# Reading a minibinder's interface with a Comamonadaceae regulator

A phenylalanine sits in a loop near the start of the target, a putative transcriptional regulator from Comamonadaceae, offering its aromatic ring to a partner. Beside it, helices present a mixture of nonpolar and acidic side chains. The binder facing this surface is a helical miniprotein of 84 residues. The structures and binding effects described here, however plausible, are computed rather than measured.

Target sequence: MNPTAAEKLGIQPFDAADYLQSDEDCAMYLQACIEEAPDDAALFARALGDIARARGMMQLARDTGITREGLYKALGEQGNPSLSTVLKVLHALGLRLQVDPRPDHA

Starting binder: VSERELRRIIREYAPLFRREGRSALRALGVDDEATISRLVEEMVDRFAAMLERGPDAHGEAPDALWAFVFDRALHPVADELRRQ

Here is the predicted structure of the unmutated complex.
Amino acid sequence: MNPTAAEKLGIQPFDAADYLQSDEDCAMYLQACIEEAPDDAALFARALGDIARARGMMQLARDTGITREGLYKALGEQGNPSLSTVLKVLHALGLRLQVDPRPDHA
Amino acid sequence: VSERELRRIIREYAPLFRREGRSALRALGVDDEATISRLVEEMVDRFAAMLERGPDAHGEAPDALWAFVFDRALHPVADELRRQ
């Protein structure tokens, strides 16, 4: 995508972060991600990256103790964050993990 | 989410998919109207399906669900263009 060309034409590029204003929006975004692709760690990491951009990357870095560069790398398109990083980010965002049995795991 | 509430939410958000989807796909370089229409209808169908089978909270935060569906539809198109 070429954002400069879209701006010249008065077309604003879509950014999911623009729709992630509340804690509830962020939780639902991650829930949708898990429902769509429960085994896709890269999708989940990118979803966290969208939330981080919406809430403020500098603030998240401060709250987690992870550098901004580290967060961009971990939560970007090709990121593969450690579980520790995921848990720190979720905690800083005011979110918690909940685990339920799958109803159809047989 | 009740059937009545589900239909109401879909009626509210389907035009948004059509308007924003056409604009975003054209900005990415997709100019075939049949392709645009097909992708947009797939977005609407996915949104409806997730509302139906997802937690009731999807009906309370439909903007986030819309954004998820929209972003997921655009991501493969953007990736294809980057490879070119």

That phenylalanine is the target's Phe14. The binder's fourth helix initially lies against it and against target Tyr19 and Tyr29, while the second and third helices reach target Met28, Ala32 and Glu35. Each variant is compared with the template, meaning the best design so far.

## 1. H75K

H75K is expected to weaken binding. In the template, His75 on the fourth helix rests against target Arg46. The variant has no reliable pose, so its contacts are unknown, but a positively charged lysine may be a poor neighbour for that arginine. His75 stays.

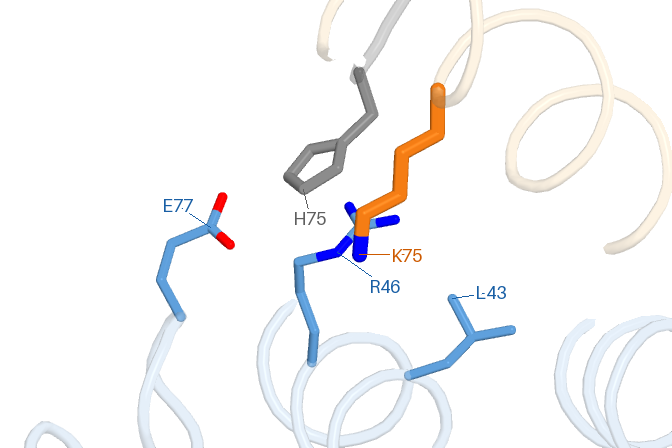
H75K laid onto the template's pose, with the old side chain in gray, the new one in orange and target Leu43, Arg46 and Glu77 in blue. Each close-up shows one of several predicted models, with close polar atoms joined by dashes; the text counts only contacts that most of the models share.

## 2. M50N

Modelling M50N suggests poorer binding to the target. Met50, on the binder's second helix, lies against target Ala32. Asparagine is shorter and polar, and probably covers a methyl group less well, though this variant cannot be placed with confidence. The template is unchanged.

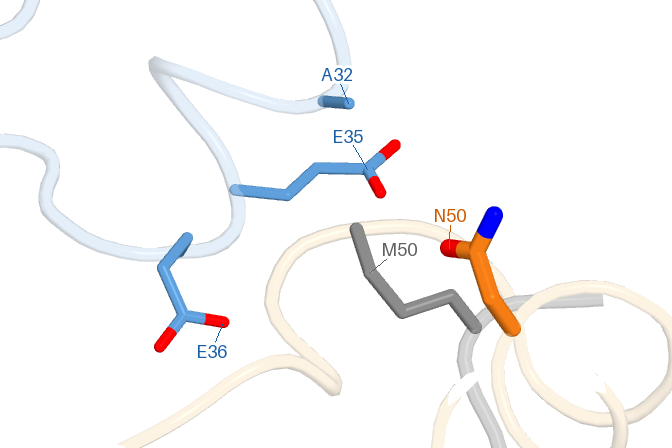
M50N superimposed on the template's pose, with target Ala32, Glu35 and Glu36.

## 3. F68R

Predicted affinity falls with F68R. The fourth helix's Phe68 nestles among target Tyr29, Ala32, Cys33 and Glu36. No dependable pose emerges for arginine, but burying its charge in this mostly nonpolar patch would plausibly cost more than the glutamate could repay. Phe68 is kept.

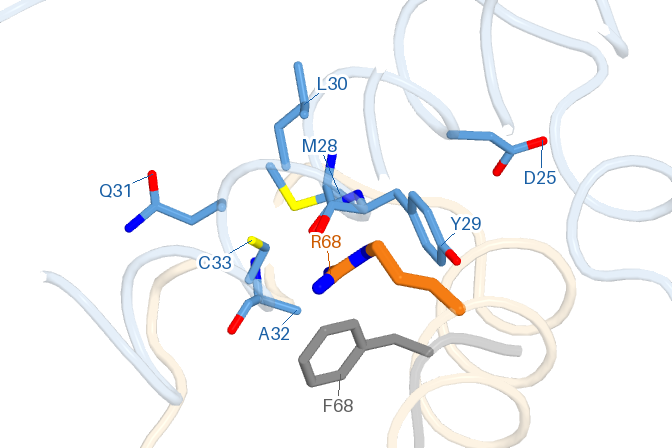
F68R laid onto the template's pose, near target residues including Tyr29, Ala32 and Cys33.

## 4. F68L and F70Y

The prediction is that F68L with F70Y weakens binding. Leucine removes the ring beside target Tyr29, while tyrosine adds a hydroxyl to the ring touching target Phe14. The resulting pose is uncertain, and neither substitution can be blamed alone. Both are dropped.

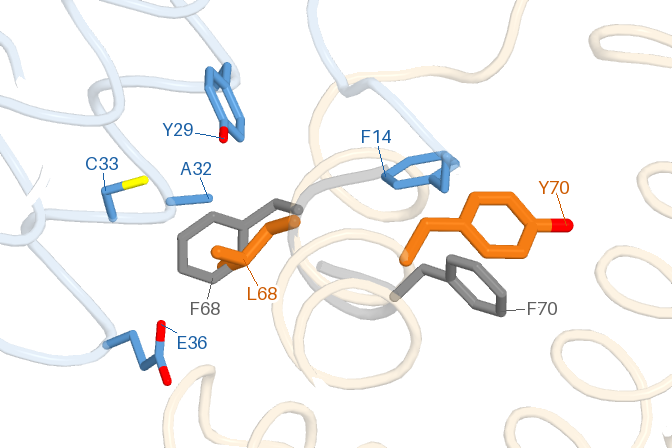
F68L and F70Y with target Phe14, Tyr29, Ala32, Cys33 and Glu36.

## 5. F70M

Modelling F70M points to poorer binding. Binder Phe70 meets target Phe14, and replacing its rigid ring with a flexible chain leaves no trustworthy pose. Methionine is also nonpolar, so the known contacts do not explain why it fares worse in this template. The starting design stands.

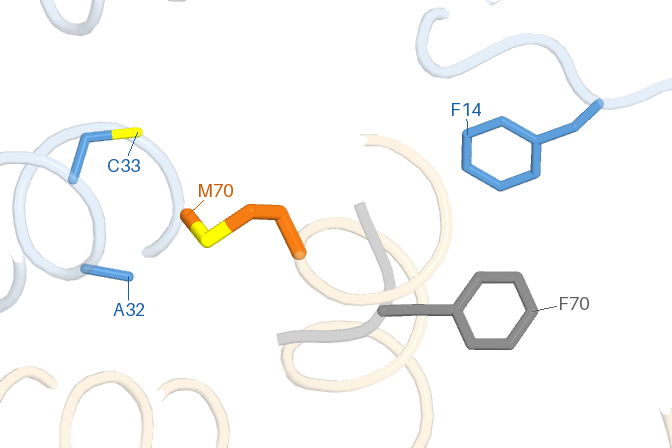
F70M with target Phe14, Ala32 and Cys33.

## 6. S23R and A57R

Predicted affinity improves with S23R and A57R together. On the first helix, Ser23 has no lasting target contact, whereas Arg23 grazes target Leu9 and Gly10. On the third, Arg57 keeps alanine's contact with target Met28. Elsewhere, binder Tyr13 and Asp63 gain hydrogen bonds to the backbone of target Met1 and Asn2, respectively, and binder Glu20 meets target Leu9.

Added positive charge may suit this acidic surface, but the credit cannot be divided. Both substitutions enter the template.

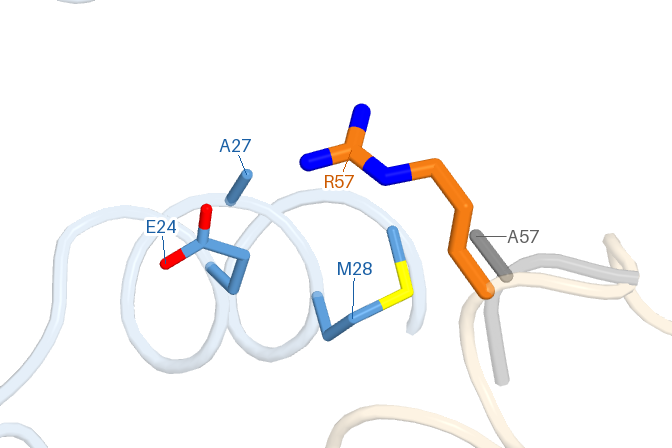
A57R with target Glu24, Ala27 and Met28.

## 7. W66F

W66F is expected to strengthen binding. The fourth helix's Trp66 touches target Met1, Leu9, Phe14 and Tyr19, while the smaller Phe66 keeps only Met1 and Tyr19. Binder Tyr13 loses its hydrogen bond, and binder Arg53 gains a salt bridge to target Glu36.

A smaller ring may let the surrounding interface settle better, a reminder that touching more residues need not mean fitting better. Phe66 is carried forward.

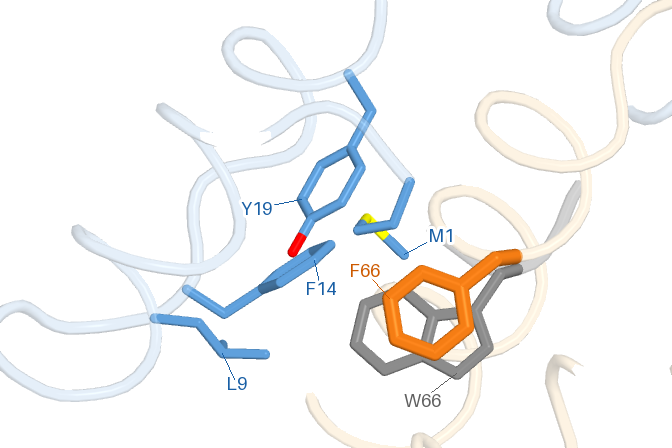
W66F with target Met1, Leu9, Phe14 and Tyr19.

## 8. R53S and A61M

Modelling R53S with A61M suggests far poorer binding. Ser53, on the second helix, gives up the salt bridge to target Glu36. In the loop before the fourth helix, Ala61 sits against target Glu24, Asp25 and Met28, whereas Met61 finds no stable partner.

The whole pose shifts. The binder's first helix loses contacts with target Met1 and Leu9, while binder Ala27, Pro62 and Leu74 meet target Pro13, Met28 and Phe14, respectively. The lost charge, the added bulk or both could be responsible, and neither substitution is kept.

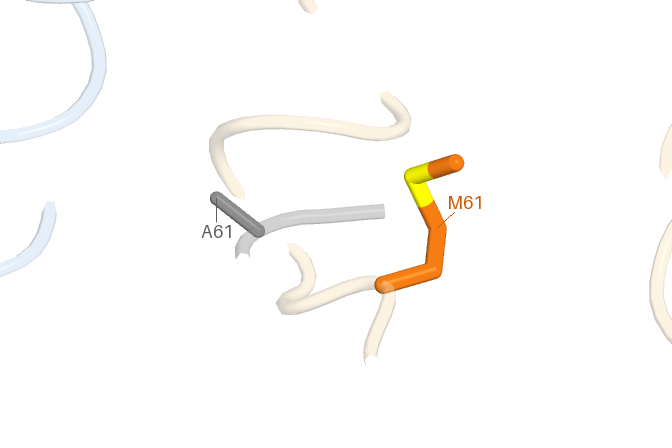
A61M with the template binder laid onto the new pose, where no target residue is near enough to be drawn.

## 9. F70M

On the current template, predicted affinity rises with F70M. Met70 preserves the contact with target Phe14, and binder Leu74, a helical turn away, joins it. Binder Tyr13, Glu20 and Met50 lose their contacts with target Met1, Leu9 and Ala32, respectively.

This is the substitution that fares worse in variant 5, now accompanied by S23R, A57R and W66F. Perhaps the smaller neighbour at position 66 changes how methionine can fit, although no variant isolates that effect. Met70 joins the template.

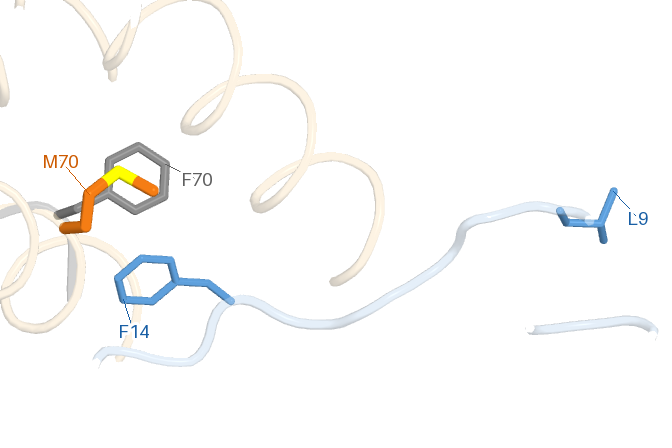
F70M with target Leu9 and Phe14.

## 10. H58F

The prediction is that H58F strengthens binding. His58, on the third helix, touches target Met28 and hydrogen-bonds to target Glu35. Phe58 gives up that bond and lies across target Met28, Gln31, Ala32 and Glu35. Binder Met50 regains target Ala32, while target Glu24 gains a salt bridge from binder Arg57 and a contact from binder Ala61.

Broad nonpolar coverage of this helix seems worth more than a hydrogen bond that water could also supply. The variant becomes the template.

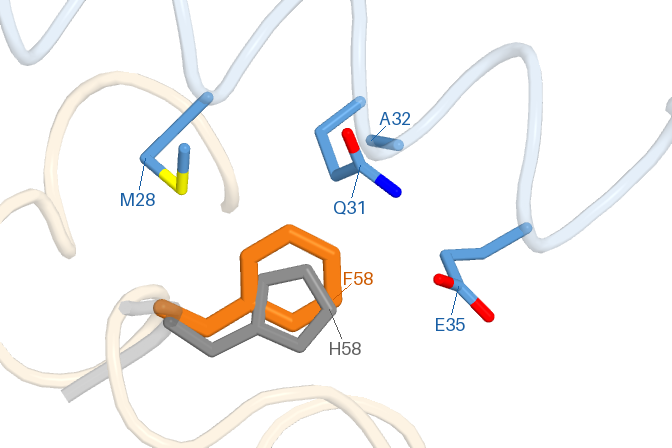
H58F with target Met28, Gln31, Ala32 and Glu35.

## 11. A61R

Modelling A61R indicates poorer binding. Arg61 keeps alanine's contacts with target Glu24 and Met28 and adds a salt bridge to target Asp25, while binder His75 gains a hydrogen bond to target Arg46. However, binder Arg57 loses its bridge to target Glu24, and binder Ala64 leaves target Tyr29. The long side chain may disturb its neighbours more than it helps, so Ala61 stays.

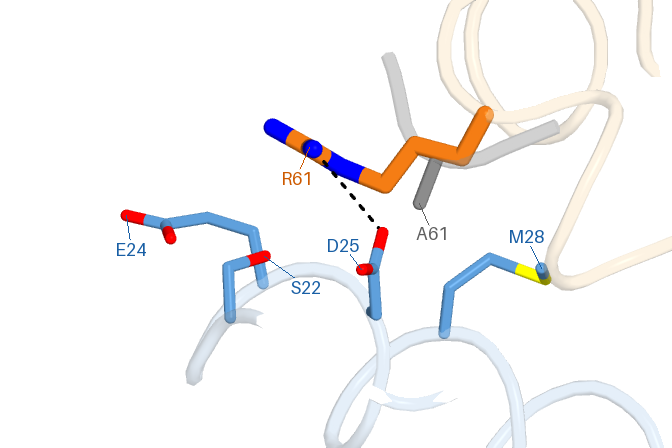
A61R with target Ser22, Glu24, Asp25 and Met28.

## 12. R57H

Predicted affinity is compromised by R57H. Histidine still touches target Met28, but arginine's salt bridge to target Glu24 disappears, as does binder Ala61's contact with that glutamate. Shorter and mostly neutral, histidine probably lacks the reach and charge for this pairing. Arg57 is retained.

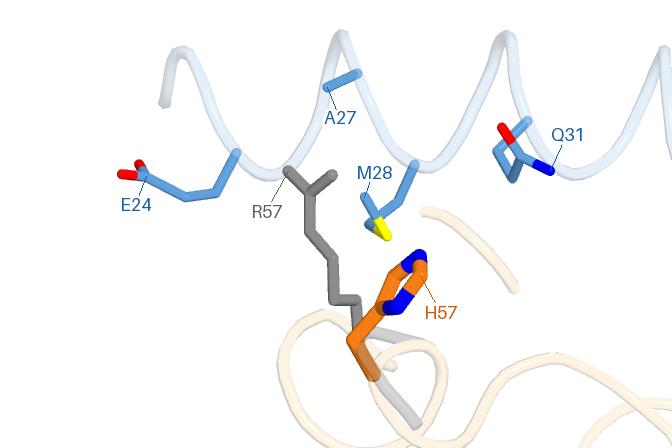
R57H with target Glu24, Ala27, Met28 and Gln31.

## 13. A67I

A67I is expected to weaken binding greatly. Ala67, on the fourth helix, tucks against target Ala16, Tyr19 and Tyr29, and isoleucine reaches the same residues. The losses appear nearby, where binder Ala61, Ala64 and Phe66 part from target Glu24, Tyr29 and Tyr19, respectively. The branched side chain probably acts as a wedge, and it is not adopted.

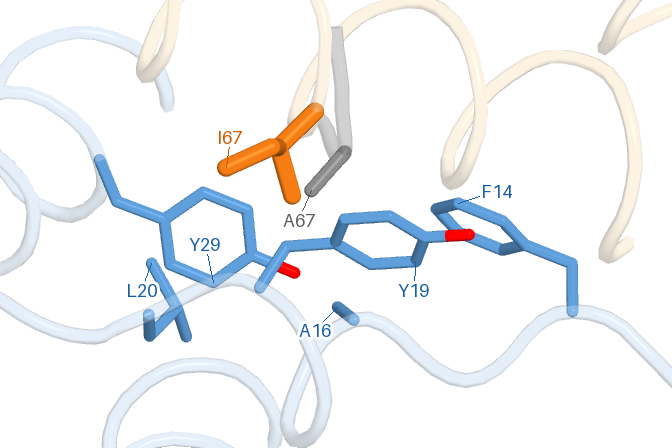
A67I with target Phe14, Ala16, Tyr19, Leu20 and Tyr29.

## 14. E20L and F58S

Modelling E20L with F58S suggests much poorer binding. In the template, Glu20 on the first helix only brushes target Tyr19, whereas Phe58 covers target Met28, Gln31, Ala32 and Glu35. Trading that ring for a small polar serine is the likelier cause, but the substitutions come together and yield no reliable pose. Both are discarded.

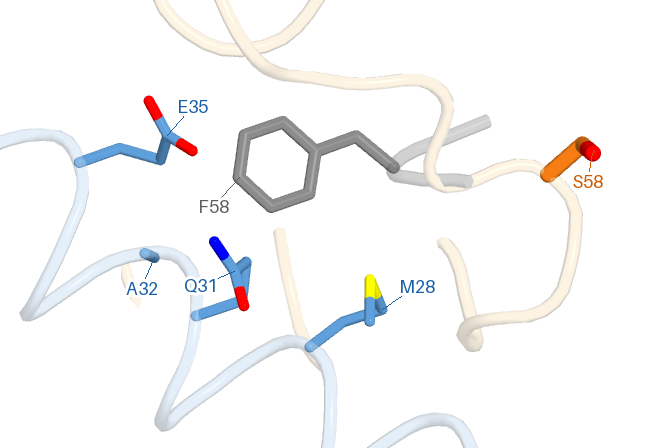
F58S laid onto the template's pose, with target Met28, Gln31, Ala32 and Glu35.

## 15. A67L

Predicted affinity drops sharply with A67L. Leucine touches target Phe14 and Tyr19 but loses alanine's contacts with target Ala16 and Tyr29. Binder Ala61, Ala64 and Phe66 suffer the same losses as with isoleucine, which suggests that bulk matters here more than branching pattern. Ala67 remains.

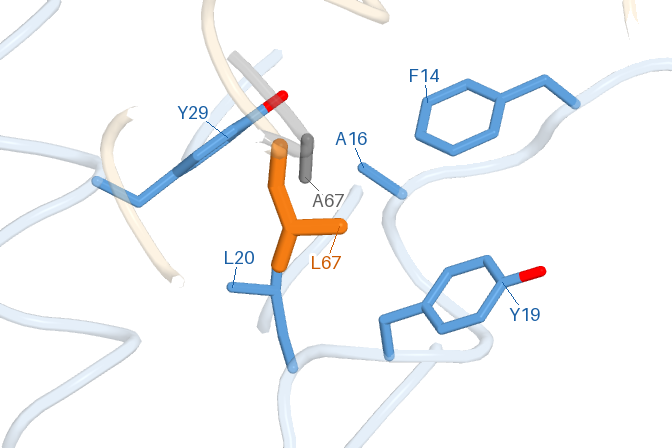
A67L with target Phe14, Ala16, Tyr19, Leu20 and Tyr29.

## 16. L16M

The prediction is that L16M leaves binding about the same. The first helix's Leu16 has no persistent target contact in this template, and methionine merely skims target Tyr19. Exchanging similar nonpolar side chains at the rim appears to matter little. The template keeps leucine.

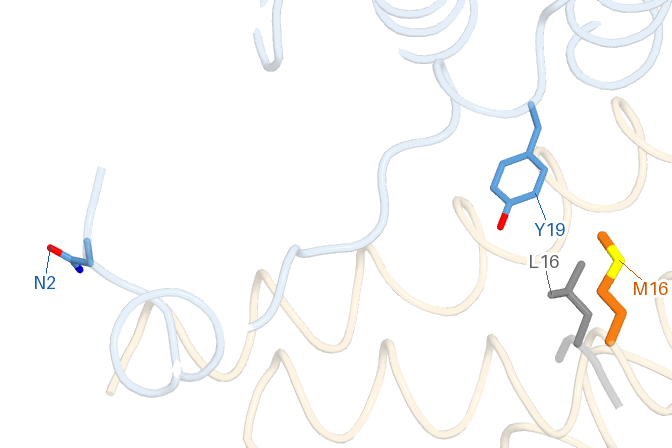
L16M with target Asn2 and Tyr19.

## 17. M50H

Modelling M50H points to poorer binding. Binder Met50 covers target Ala32, whereas histidine lies against target Glu36 and hydrogen-bonds to it. Taken with M50N, this suggests that a polar side chain does not make up for the nonpolar contact, even when it finds a partner. Met50 stays.

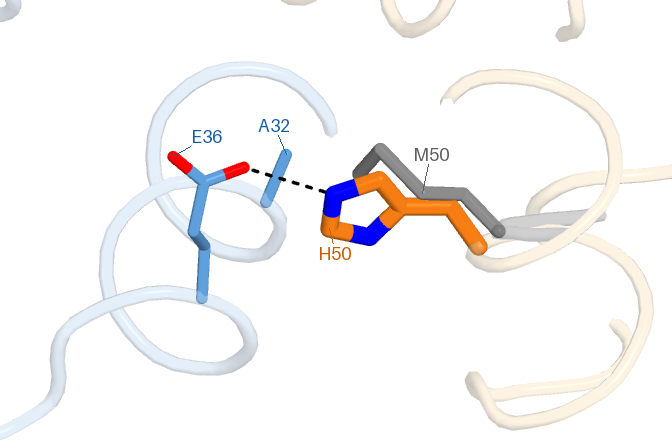
M50H with target Ala32 and Glu36.

## 18. A67G

Predicted affinity declines with A67G. Without alanine's methyl group, position 67 makes only glancing contact with target Phe14, Ala16, Tyr19 and Tyr29, and binder Ala64 loses target Met28 and Tyr29. Glycine probably leaves a gap and may loosen the helix, though the penalty is smaller than for isoleucine or leucine. Alanine is kept.

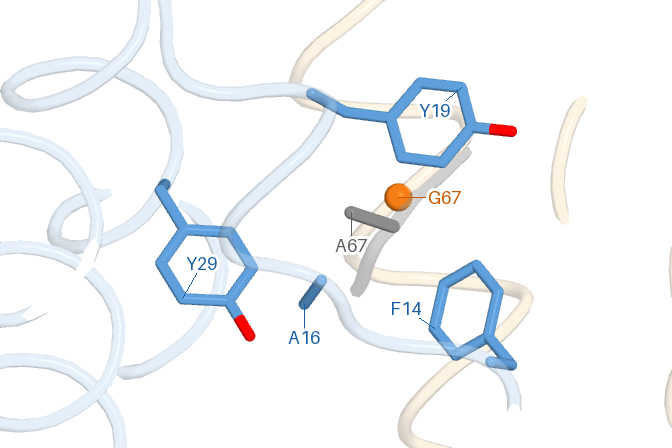
A67G with target Phe14, Ala16, Tyr19 and Tyr29.

## The best design

Variant 10 is the best overall. It carries S23R, A57R, H58F, W66F and F70M, and is predicted to bind far better than the start, with a confidently modelled interface.

Final binder: VSERELRRIIREYAPLFRREGRRALRALGVDDEATISRLVEEMVDRFAAMLERGPDRFGEAPDALFAFVMDRALHPVADELRRQ

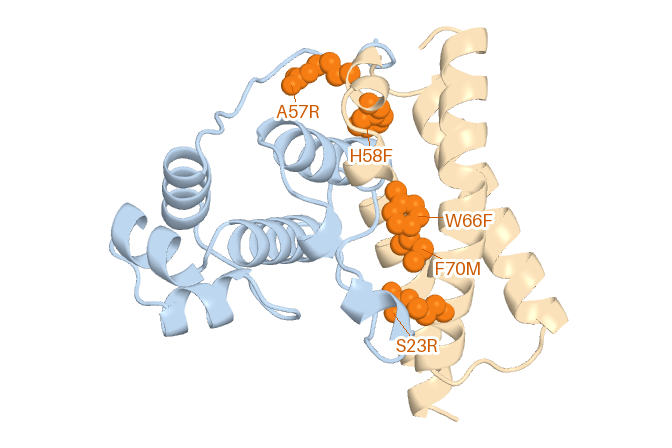
The whole final complex, with the target in pale blue, the binder in pale orange and side chains that differ from the start as orange spheres.

## What this target wants from a binder

The predictions favor a closely fitted nonpolar core. Binder Phe58 and Phe68 lay aromatic rings along the target helix that runs through Met28 and Glu36, and binder Met50 covers target Ala32. Position 67 does best with alanine, whose methyl group seems just large enough for the space beside target Tyr19 and Tyr29. Phenylalanine is preferred to tryptophan at 66. Methionine at 70 suits target Phe14, but only in the background carrying S23R, A57R and W66F.

At the edges, the predictions favor arginine at binder position 57 to pair with target Glu24, a small alanine at 61, and histidine over lysine at 75 beside target Arg46. They argue against bulk at 61 or 67, glycine at 67, and polar or charged replacements at 50, 58 and 68. A new salt bridge or hydrogen bond is a poor bargain in these models when it displaces the packing around it.